Side chains at the interface of a minibinder and TesA

The surface covered by this binder lay on the esterase TesA from Pseudomonas aeruginosa, where helices bearing leucine, arginine and tyrosine side chains met loops rich in small and polar residues. The binder was a helical miniprotein of 72 residues. All structures and binding effects came from computer modelling, and none was measured.

The target sequence was: QTLLVVGDSISAALGLDTSQGWVALLQKRLADEGYDYRVVNASISGDTSAGGLARLPALLAEEKPALVVIELGGNDGLRGMAPAQLQQNLASMAQKARAEGAKVLLLGIQLPPNYGPRYIEAFSRVYGAVAAQEKTALVPFFLEGVGGVQGMMQADGIHPALAAQPRLLENVWPTLKPLL

The starting binder sequence was: GPRSKVFSKRVLRVVKEVLDKYGKEELRREFKAIDTTEEMVKKFKELVKDYGLNEEELKEVLLLIFKELLLV

The two are predicted to dock like this:
Amino acid sequence: QTLLVVGDSISAALGLDTSQGWVALLQKRLADEGYDYRVVNASISGDTSAGGLARLPALLAEEKPALVVIELGGNDGLRGMAPAQLQQNLASMAQKARAEGAKVLLLGIQLPPNYGPRYIEAFSRVYGAVAAQEKTALVPFFLEGVGGVQGMMQADGIHPALAAQPRLLENVWPTLKPLL
Amino acid sequence: GPRSKVFSKRVLRVVKEVLDKYGKEELRREFKAIDTTEEMVKKFKELVKDYGLNEEELKEVLLLIFKELLLV
């Protein structure tokens, strides 16, 4: 069976060796625990929900995944996209994945404090709204224990460090495992 | 687009001036060829060294430039 990851620079492991990224750790965890899954990491640095949605039909046709993990929205928020547009794009991705027989797991992203608090709050609510609307699984705070934590961020203060990659996997694993 | 952003006009001007001066597509190629964020940050600081940015402005300009270079 195939697990498809559609994410941005965090899941693409920007600044790290891809073999050390949290998606590579997921592949190792699946193998170590005896799951018959191949992980396809289709993540692109800079990608938005619109970019992910545009690419998703071809990825579904090619990979025929049993599970799709979506790690998008951070770039949408940095670009000031309306939360309703992000919600529509993520909902469309979930609908398309389920129409092809896949389960969906959303990874919730929070914006940095540089944005206004009303925008940050509205943005953060999108993931819960999509999960309720489309009946997907949800990790509400993908970067829990990582974002802004000393030793968990790379030199840019933006991307999770090598040391954070196991924690990113642990943030996902309890919600992902029941979907296997 | 018009979101409730709190970046100052000065931060936004510096981002535009750097991208205009060096070329966004050229900077994308140069930065994407760099293997570590440590070296990316060193290159970034050289690009903005003459703007007199304080620490908070540096972090904000870095974030907005990385956004434009597809590094986030």
């Amino acid at each position: 069976q195939t697990l498809l990851v559609v994410g941005d620079s965090i899941s693409a492991a920007l600044g790290l060796d891809t073999s050390q990224g949290w998606v590579a750790l997921l592949q190792k965890r699946l193998a170590d625990e005896g799951y018959d899954y191949r992980v396809v990491n289709a993540s692109i640095s800079g990608d938005t929900s619109a970019g992910g949605l545009a690419r998703l039909p071809a990825l579904l046709a090619e990979e025929k995944p049993a599970l799709v993990v979506i790690e998008l929205g951070g770039n949408d928020g940095l670009r000031g996209m309306a939360p309703a547009q992000l919600q529509q794009n993520l909902a469309s991705m979930a609908q398309k994945a389920r129409a092809e027989g896949a389960k969906v797991l959303l990874l919730g992203i929070q914006l940095p404090p540089n944005y206004g608090p009303r925008y940050i709050e509205a943005f953060s609510r999108v993931y819960g709204a999509v999960a309720a609307q489309e009946k997907t699984a949800l990790v509400p705070f993908f970067l829990e224990g990582v974002g802004g934590v000393q030793g968990m961020m790379q030199a840019d203060g933006i991307h999770p460090a090598l040391a954070a990659q196991p924690r990113l996997l642990e943030n996902v694993w309890p919600t992902l495992k029941p979907l296997l | 687009g018009p979101r409730s952003k709190v970046f100052s006009k000065r931060v936004l001007r510096v981002v535009k001036e750097v991208l205009d001066k060096y070329g966004k597509e050229e900077l994308r190629r140069e930065f994407k060829a760099i293997d570590t964020t440590e070296e990316m940050v060193k290159k970034f600081k050289e690009l903005v060294k003459d703007y007199g940015l304080n620490e908070e402005e540096l972090k904000e300009v870095l974030l907005l430039i990385f956004k434009e270079l597809l590094l986030v």

The binder's first helix lay near target Asn114, Tyr115 and Tyr119, and its fourth met the target loop from Gln154 to Asp156. Its fifth helix crossed target Ile158, Leu78 and Arg79, while its tail hydrogen-bonded to target Gly46, Asn75 and His159. Each mutant was compared with the working design, meaning the best sequence up to that point.

The first mutant, Arg3Leu/Val72Ile, was predicted to be neutral. Binder Leu3 gave up arginine's hydrogen bond to the backbone of target Gly80, while binder Ile72 kept valine's backbone hydrogen bonds and added packing against target Asn75 and Ile158. Gains and losses may have cancelled, and the starting sequence was retained.

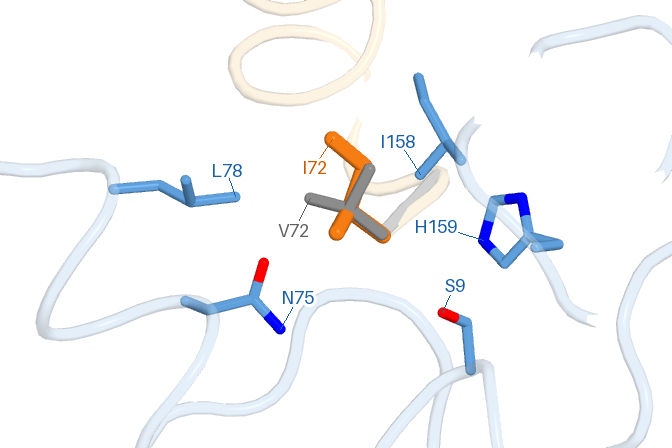
Val72Ile is shown near target Asn75, Leu78 and Ile158, with the old side chain gray, the new one orange and target residues blue. The close-ups each come from a single predicted structure, whose polar contacts are dashed; the description keeps to bonds found in a majority of the models.

With Arg3Leu/Glu60Asn, the modelled interface improved, and this became the working design. Binder Leu3 again only grazed the target, and Asn60, in the fifth helix, hydrogen-bonded to target Asn114 as glutamate had. Since both mutants so far shared Leu3, the comparison suggested that an uncharged amide suited position 60, although neither substitution was tested alone.

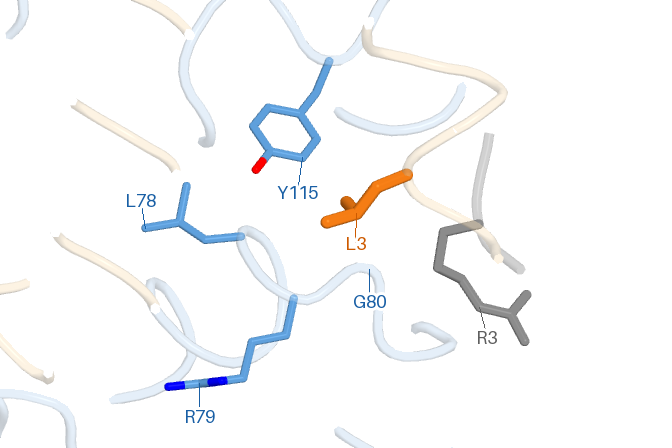
Arg3Leu is shown near target Leu78, Arg79, Gly80 and Tyr115, with the old binder laid onto the new pose.

Val6Phe/Ile34Met was predicted to boost binding, and both substitutions were carried forward. In the binder's first helix, Val6 had rested against target Tyr115, whereas phenylalanine reached Tyr119 as well. Binder loop residue 34 made no lasting contact in either form, so aromatic packing was a plausible but unproven explanation.

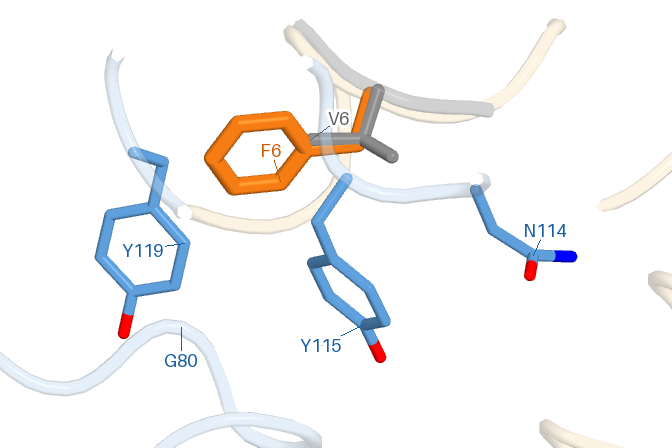
Val6Phe is shown beside target Asn114, Tyr115 and Tyr119.

Asp35Lys/Leu70Gly left the modelled interaction about as strong as before and was not adopted. Binder loop residue 35 stayed at the fringe, near target Gly15. In the tail, glycine surrendered leucine's packing against target Gly46, while binder Val72 settled against target Asn75, perhaps in compensation.

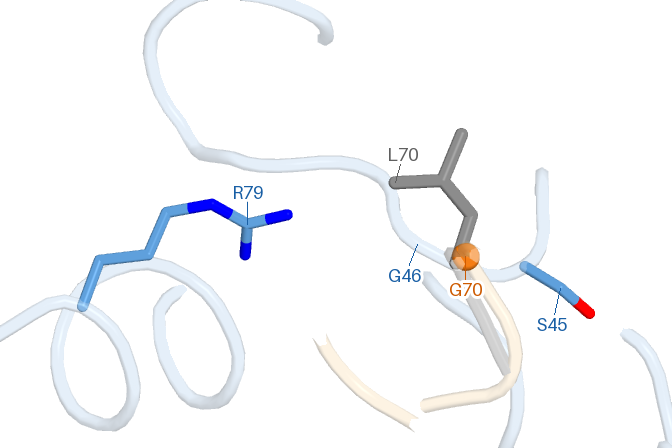
Leu70Gly is shown with target Ser45, Gly46 and Arg79.

Phe6Tyr/Lys67Tyr was predicted to be strongly deleterious. Binder Tyr6 still touched both target tyrosines. In the fifth helix, Tyr67 hydrogen-bonded to target Arg79 but lost lysine's backbone bond to that residue and its packing against target Leu78. A rigid ring may have fitted poorly there, though the added hydroxyl at position 6 could also have been costly.

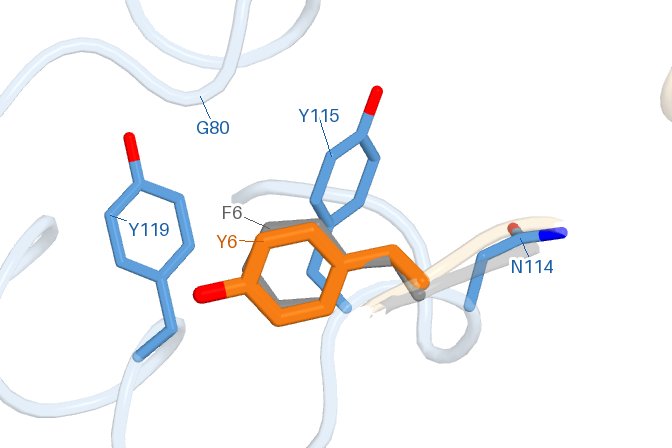
Phe6Tyr is shown with target Gly80, Tyr115 and Tyr119.

With Lys67Met/Val72Thr, the modelled interface deteriorated sharply. Binder Met67 kept the packing against target Leu78 and Arg79 but lost the backbone hydrogen bond. The terminal Thr72 lost valine's bonds to target Gly46 and Asn75, along with its contacts with Leu78 and Ile158. Threonine resembles valine in shape but is more polar, which may have unseated the tail from these hydrophobic neighbours.

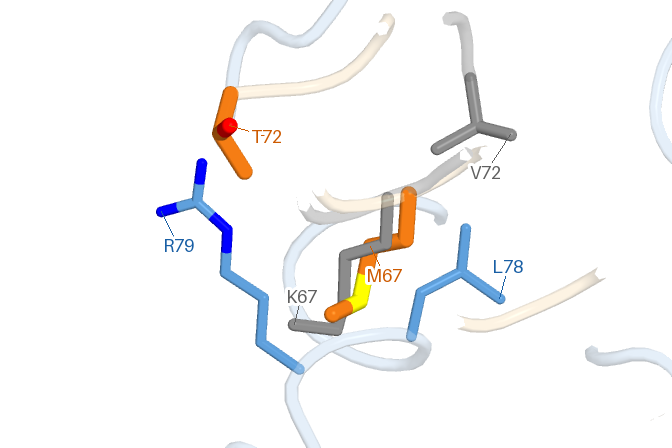
Val72Thr and Lys67Met are shown near target Leu78 and Arg79, with the old binder laid onto the new pose.

Phe6Val/Leu70Gly was predicted to impair binding. Valine at binder position 6 no longer reached target Tyr119, and binder Leu3 lost its packing against target Arg79. Gly70 behaved as it had in the earlier neutral mutant, which pointed to the missing ring as the likelier cause.

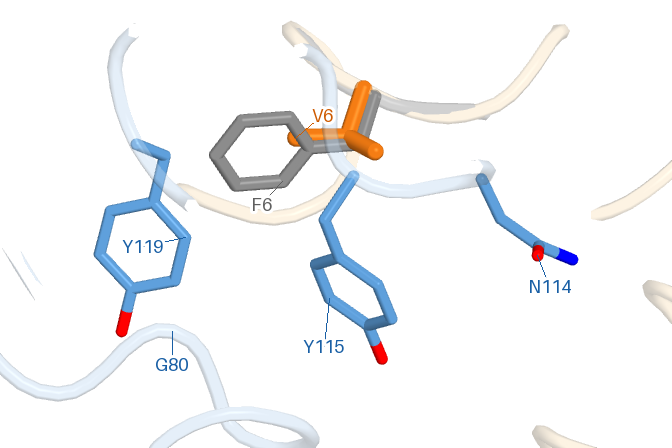
Phe6Val is shown beside target Asn114, Tyr115 and Tyr119.

Lys67Leu/Leu70Gly made the modelled interaction slightly stronger and became the working design. Binder Leu67 lacked lysine's backbone bond to target Arg79, but packed against Asn75 as well as Leu78 and Arg79, while binder Gly70 merely brushed target Ser45 and Gly46. Leucine probably suited the site by supplying hydrocarbon surface without a positive charge beside the arginine.

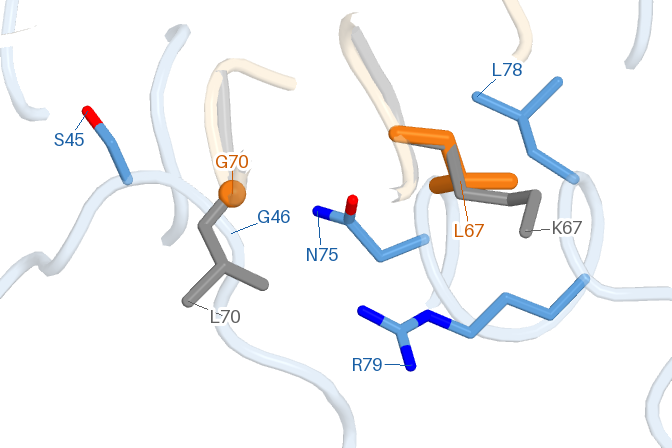
Lys67Leu and Leu70Gly are shown with target Gly46, Asn75, Leu78 and Arg79.

Leu47Arg/Asn54Ser was predicted to be neutral and was set aside. Neither binder position, one in the fourth helix and one in the following loop, held a steady target contact before or after. Some contacts between the fourth helix and target Ala155 and Leu14 disappeared without evident cost.

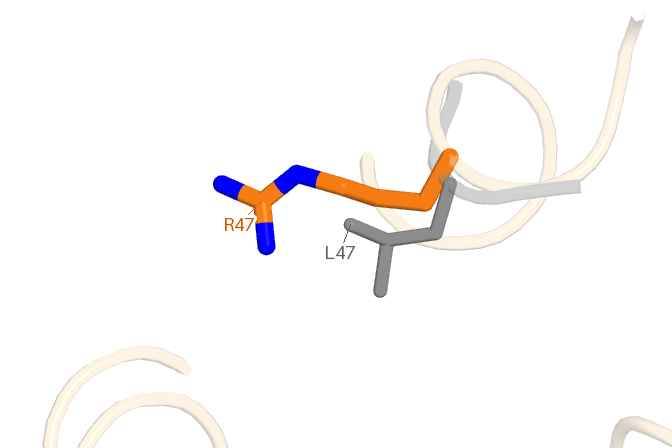
Leu47Arg is shown with no target residue close enough to be drawn.

For Lys24Asp/Leu62Gln, predicted binding was essentially unchanged, and the working design stood. Binder residue 24, in the third helix, lay away from the interface. In the fifth helix, Gln62 kept leucine's packing against target Asp156 and added a hydrogen bond to its backbone, which may only have repaid the cost of stripping water from the amide.

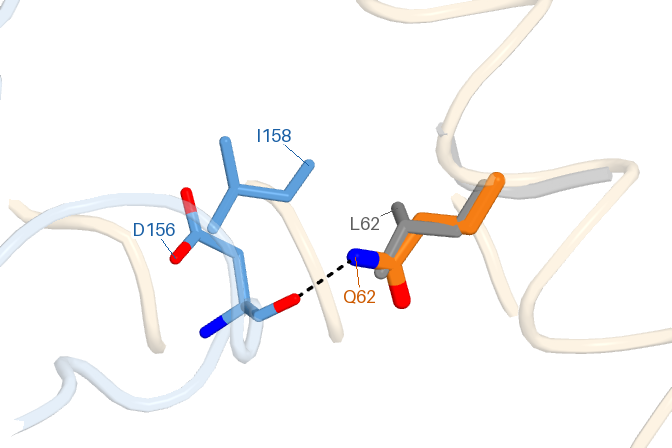
Leu62Gln is shown with target Asp156 and Ile158.

Phe7Asn/Gly70His was predicted to diminish binding. Just beyond the binder's first helix, Phe7 had leaned on target Tyr115, and asparagine held no lasting contact there. Binder His70 only skimmed the target, while Leu67 lost its packing against target Asn75. Either the lost aromatic contact or a disturbed tail could have been responsible.

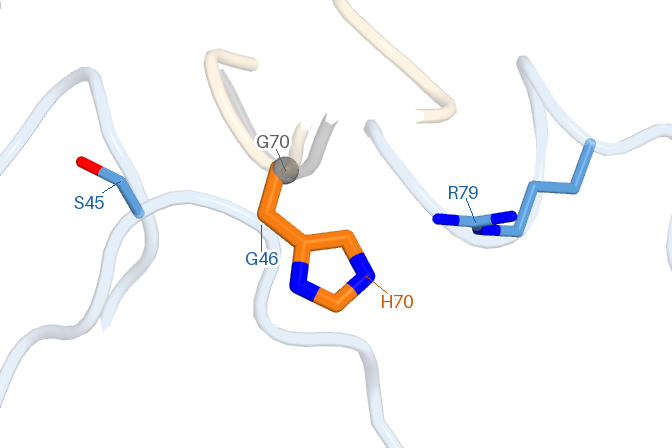
Gly70His is shown near target Ser45, Gly46 and Arg79.

With Asp35Leu/Phe66His, the modelled interaction became much weaker. In the binder's fifth helix, Phe66 had spanned target Asp156 and Ile158, but histidine retained only Ile158, and binder Leu62 also lost its contact with Asp156. Binder position 35 remained peripheral, so the smaller, more polar ring at 66 was the likelier cause.

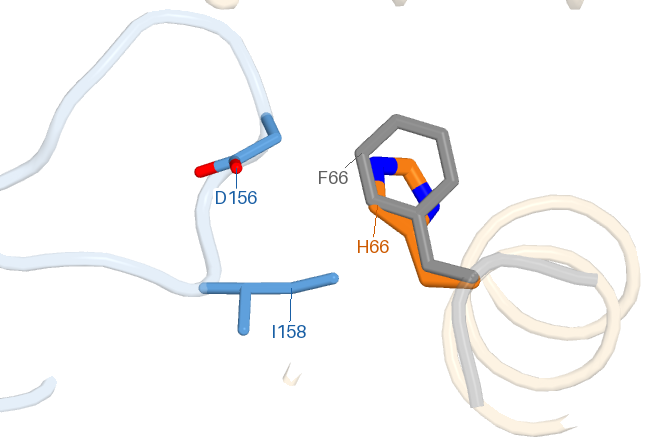
Phe66His is shown beside target Asp156 and Ile158.

Leu62His/Leu67Ile was predicted to be deleterious. Binder His62 still lay against target Asp156, but Ile67 did not reach target Asn75, and binder Leu63 lost its packing against target Leu78. Isoleucine branches closer to the backbone than leucine and may have fitted less well, although a penalty from the histidine could not be excluded.

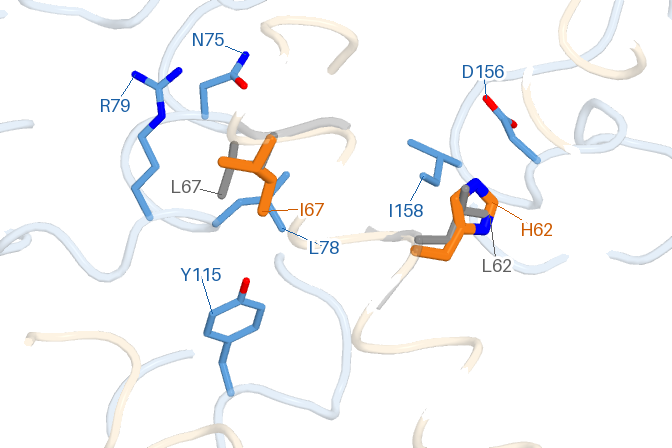
Leu67Ile and Leu62His are shown with target Asn75, Leu78, Arg79 and Asp156.

Phe6Val/Leu12Ile made no appreciable difference to predicted binding and was not kept. Binder Val6 traded target Tyr119 for Asn114, residue 12 in the second helix made no steady contact, and binder Gly70 gained a backbone hydrogen bond with target Gly46. Any advantage of phenylalanine at position 6 therefore seemed to depend on the surrounding sequence.

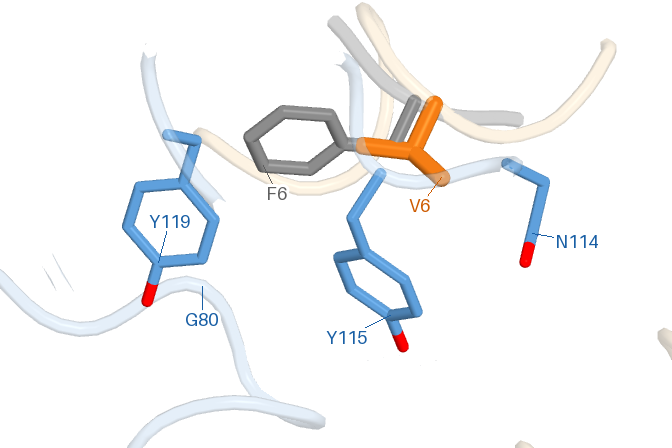
Phe6Val is shown with target Gly80, Asn114, Tyr115 and Tyr119.

With Val41Tyr/Leu63Gly, the modelled interface deteriorated. In the binder's fourth helix, Val41 had nestled against target Ala155 and Asp156, which the bulkier tyrosine hardly touched. In the fifth, glycine removed leucine's packing against target Leu78 and Ile158. Both losses may have mattered, as may glycine's tendency to destabilize helices.

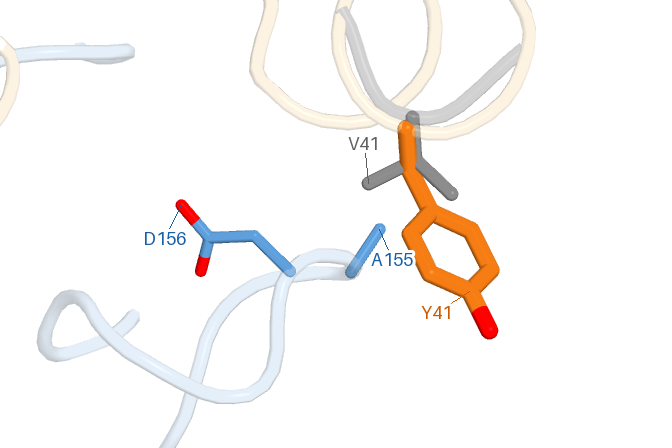
Val41Tyr is shown near target Ala155 and Asp156.

Asp35Ser/Glu38Ile was predicted to be neutral and was not carried forward. Binder Ser35 remained at the edge of the site, and Ile38, in the fourth helix, touched target Ala155 more lightly than glutamate had. Neither acidic side chain appeared essential.

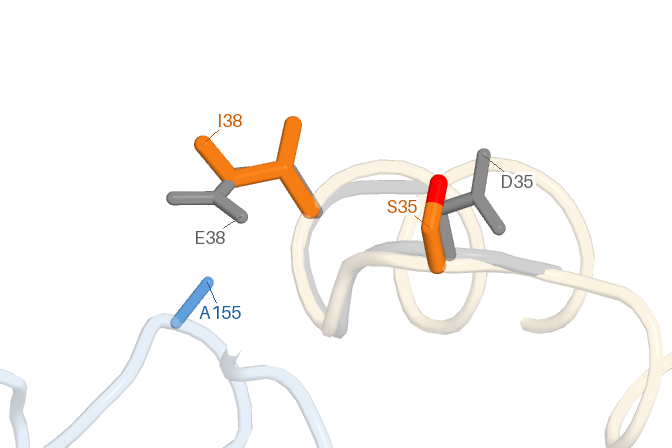
Asp35Ser and Glu38Ile are shown with target Ala155.

Under Leu63Val/Val72Leu, the modelled interaction held steady, as did the working design. Binder Val63 lost target Leu78 but kept Ile158, and binder Leu72 preserved the backbone hydrogen bonds to target Gly46 and Asn75, though not to Ser9. Both positions seemed to accept aliphatic side chains of different sizes.

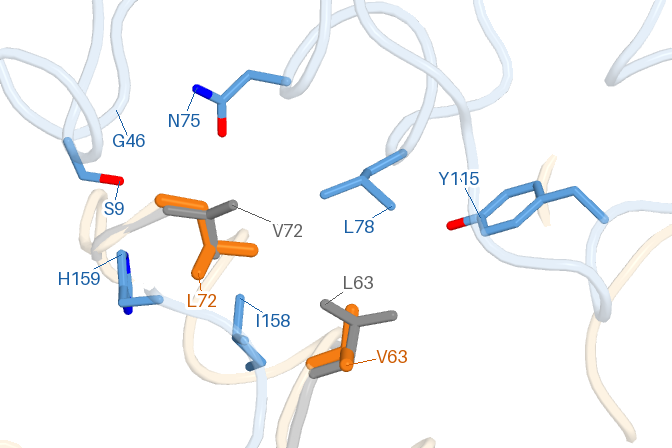
Val72Leu and Leu63Val are shown with target Gly46, Asn75, Leu78 and Ile158.

Thr36Ser/Leu63Met was predicted neither to improve nor to impair binding, and was set aside. Binder loop residue 36 only grazed target Gly15 in either form. Binder Met63 kept leucine's contacts and extended to target Tyr115, so a wider reach did not necessarily bring a predicted benefit.

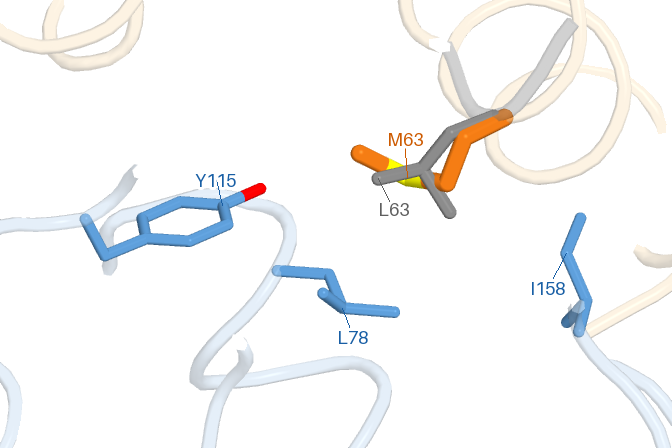
Leu63Met is shown among target Leu78, Tyr115 and Ile158.

Leu3His/Thr37Ile was predicted to be neutral and was not adopted. Binder His3 exchanged packing against target Arg79 for a hydrogen bond to the backbone of target Leu78. In the fourth helix, Ile37 lost threonine's hydrogen bonds to target Gln154 and Ala155 but packed more widely, reaching target Leu14, Gly15 and His159. The added packing may have offset the lost bonds.

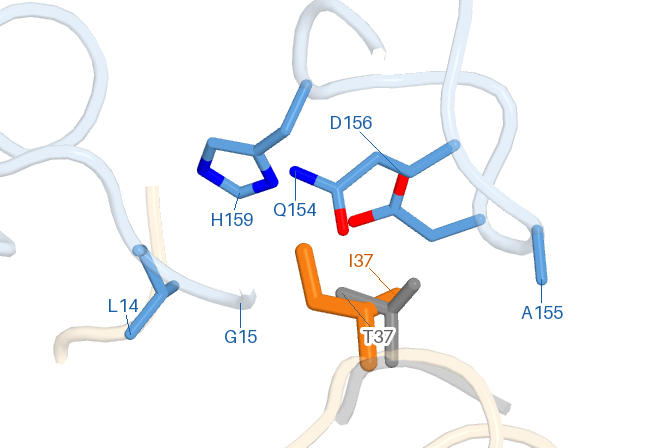
Thr37Ile is shown with target Leu14, Gln154, Ala155 and His159.

The best design overall combined Arg3Leu/Val6Phe/Ile34Met/Glu60Asn/Lys67Leu/Leu70Gly. Its modelled interface was far better than that of the starting design and was predicted with confidence.

Its sequence was: GPLSKFFSKRVLRVVKEVLDKYGKEELRREFKAMDTTEEMVKKFKELVKDYGLNEEELKNVLLLIFLELGLV

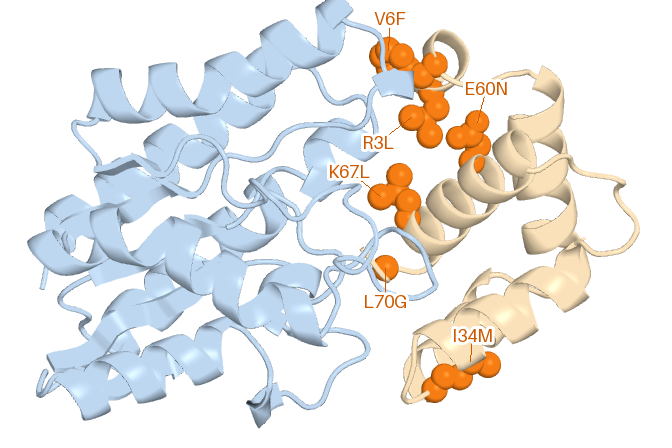
The whole final complex is shown with the target pale blue, the binder pale orange and the side chains that differ from the start as orange spheres.

Taken together, the predictions favored a hydrophobic face on the binder's fifth helix: phenylalanine at 66 over target Asp156 and Ile158, leucine at 67 against target Asn75, Leu78 and Arg79, and leucine, valine or methionine at 63. They also favored an aliphatic residue at binder position 72, with its backbone bonded to target Gly46 and Asn75. Around this core, they supported binder Phe7 against target Tyr115, a compact valine at 41, asparagine at 60 alongside Leu3 and, less consistently, phenylalanine at 6. Binder position 37 accepted either hydrogen bonding or hydrophobic packing, 62 accepted leucine or glutamine, and 70 needed no side chain.

The warnings all came from paired substitutions, so individual blame remained an inference. With that caveat, the predictions argued against tyrosine at binder positions 41 or 67, isoleucine at 67, glycine at 63, and polar replacements at hydrophobic contacts, such as asparagine at 7 and especially histidine at 66 or threonine at 72.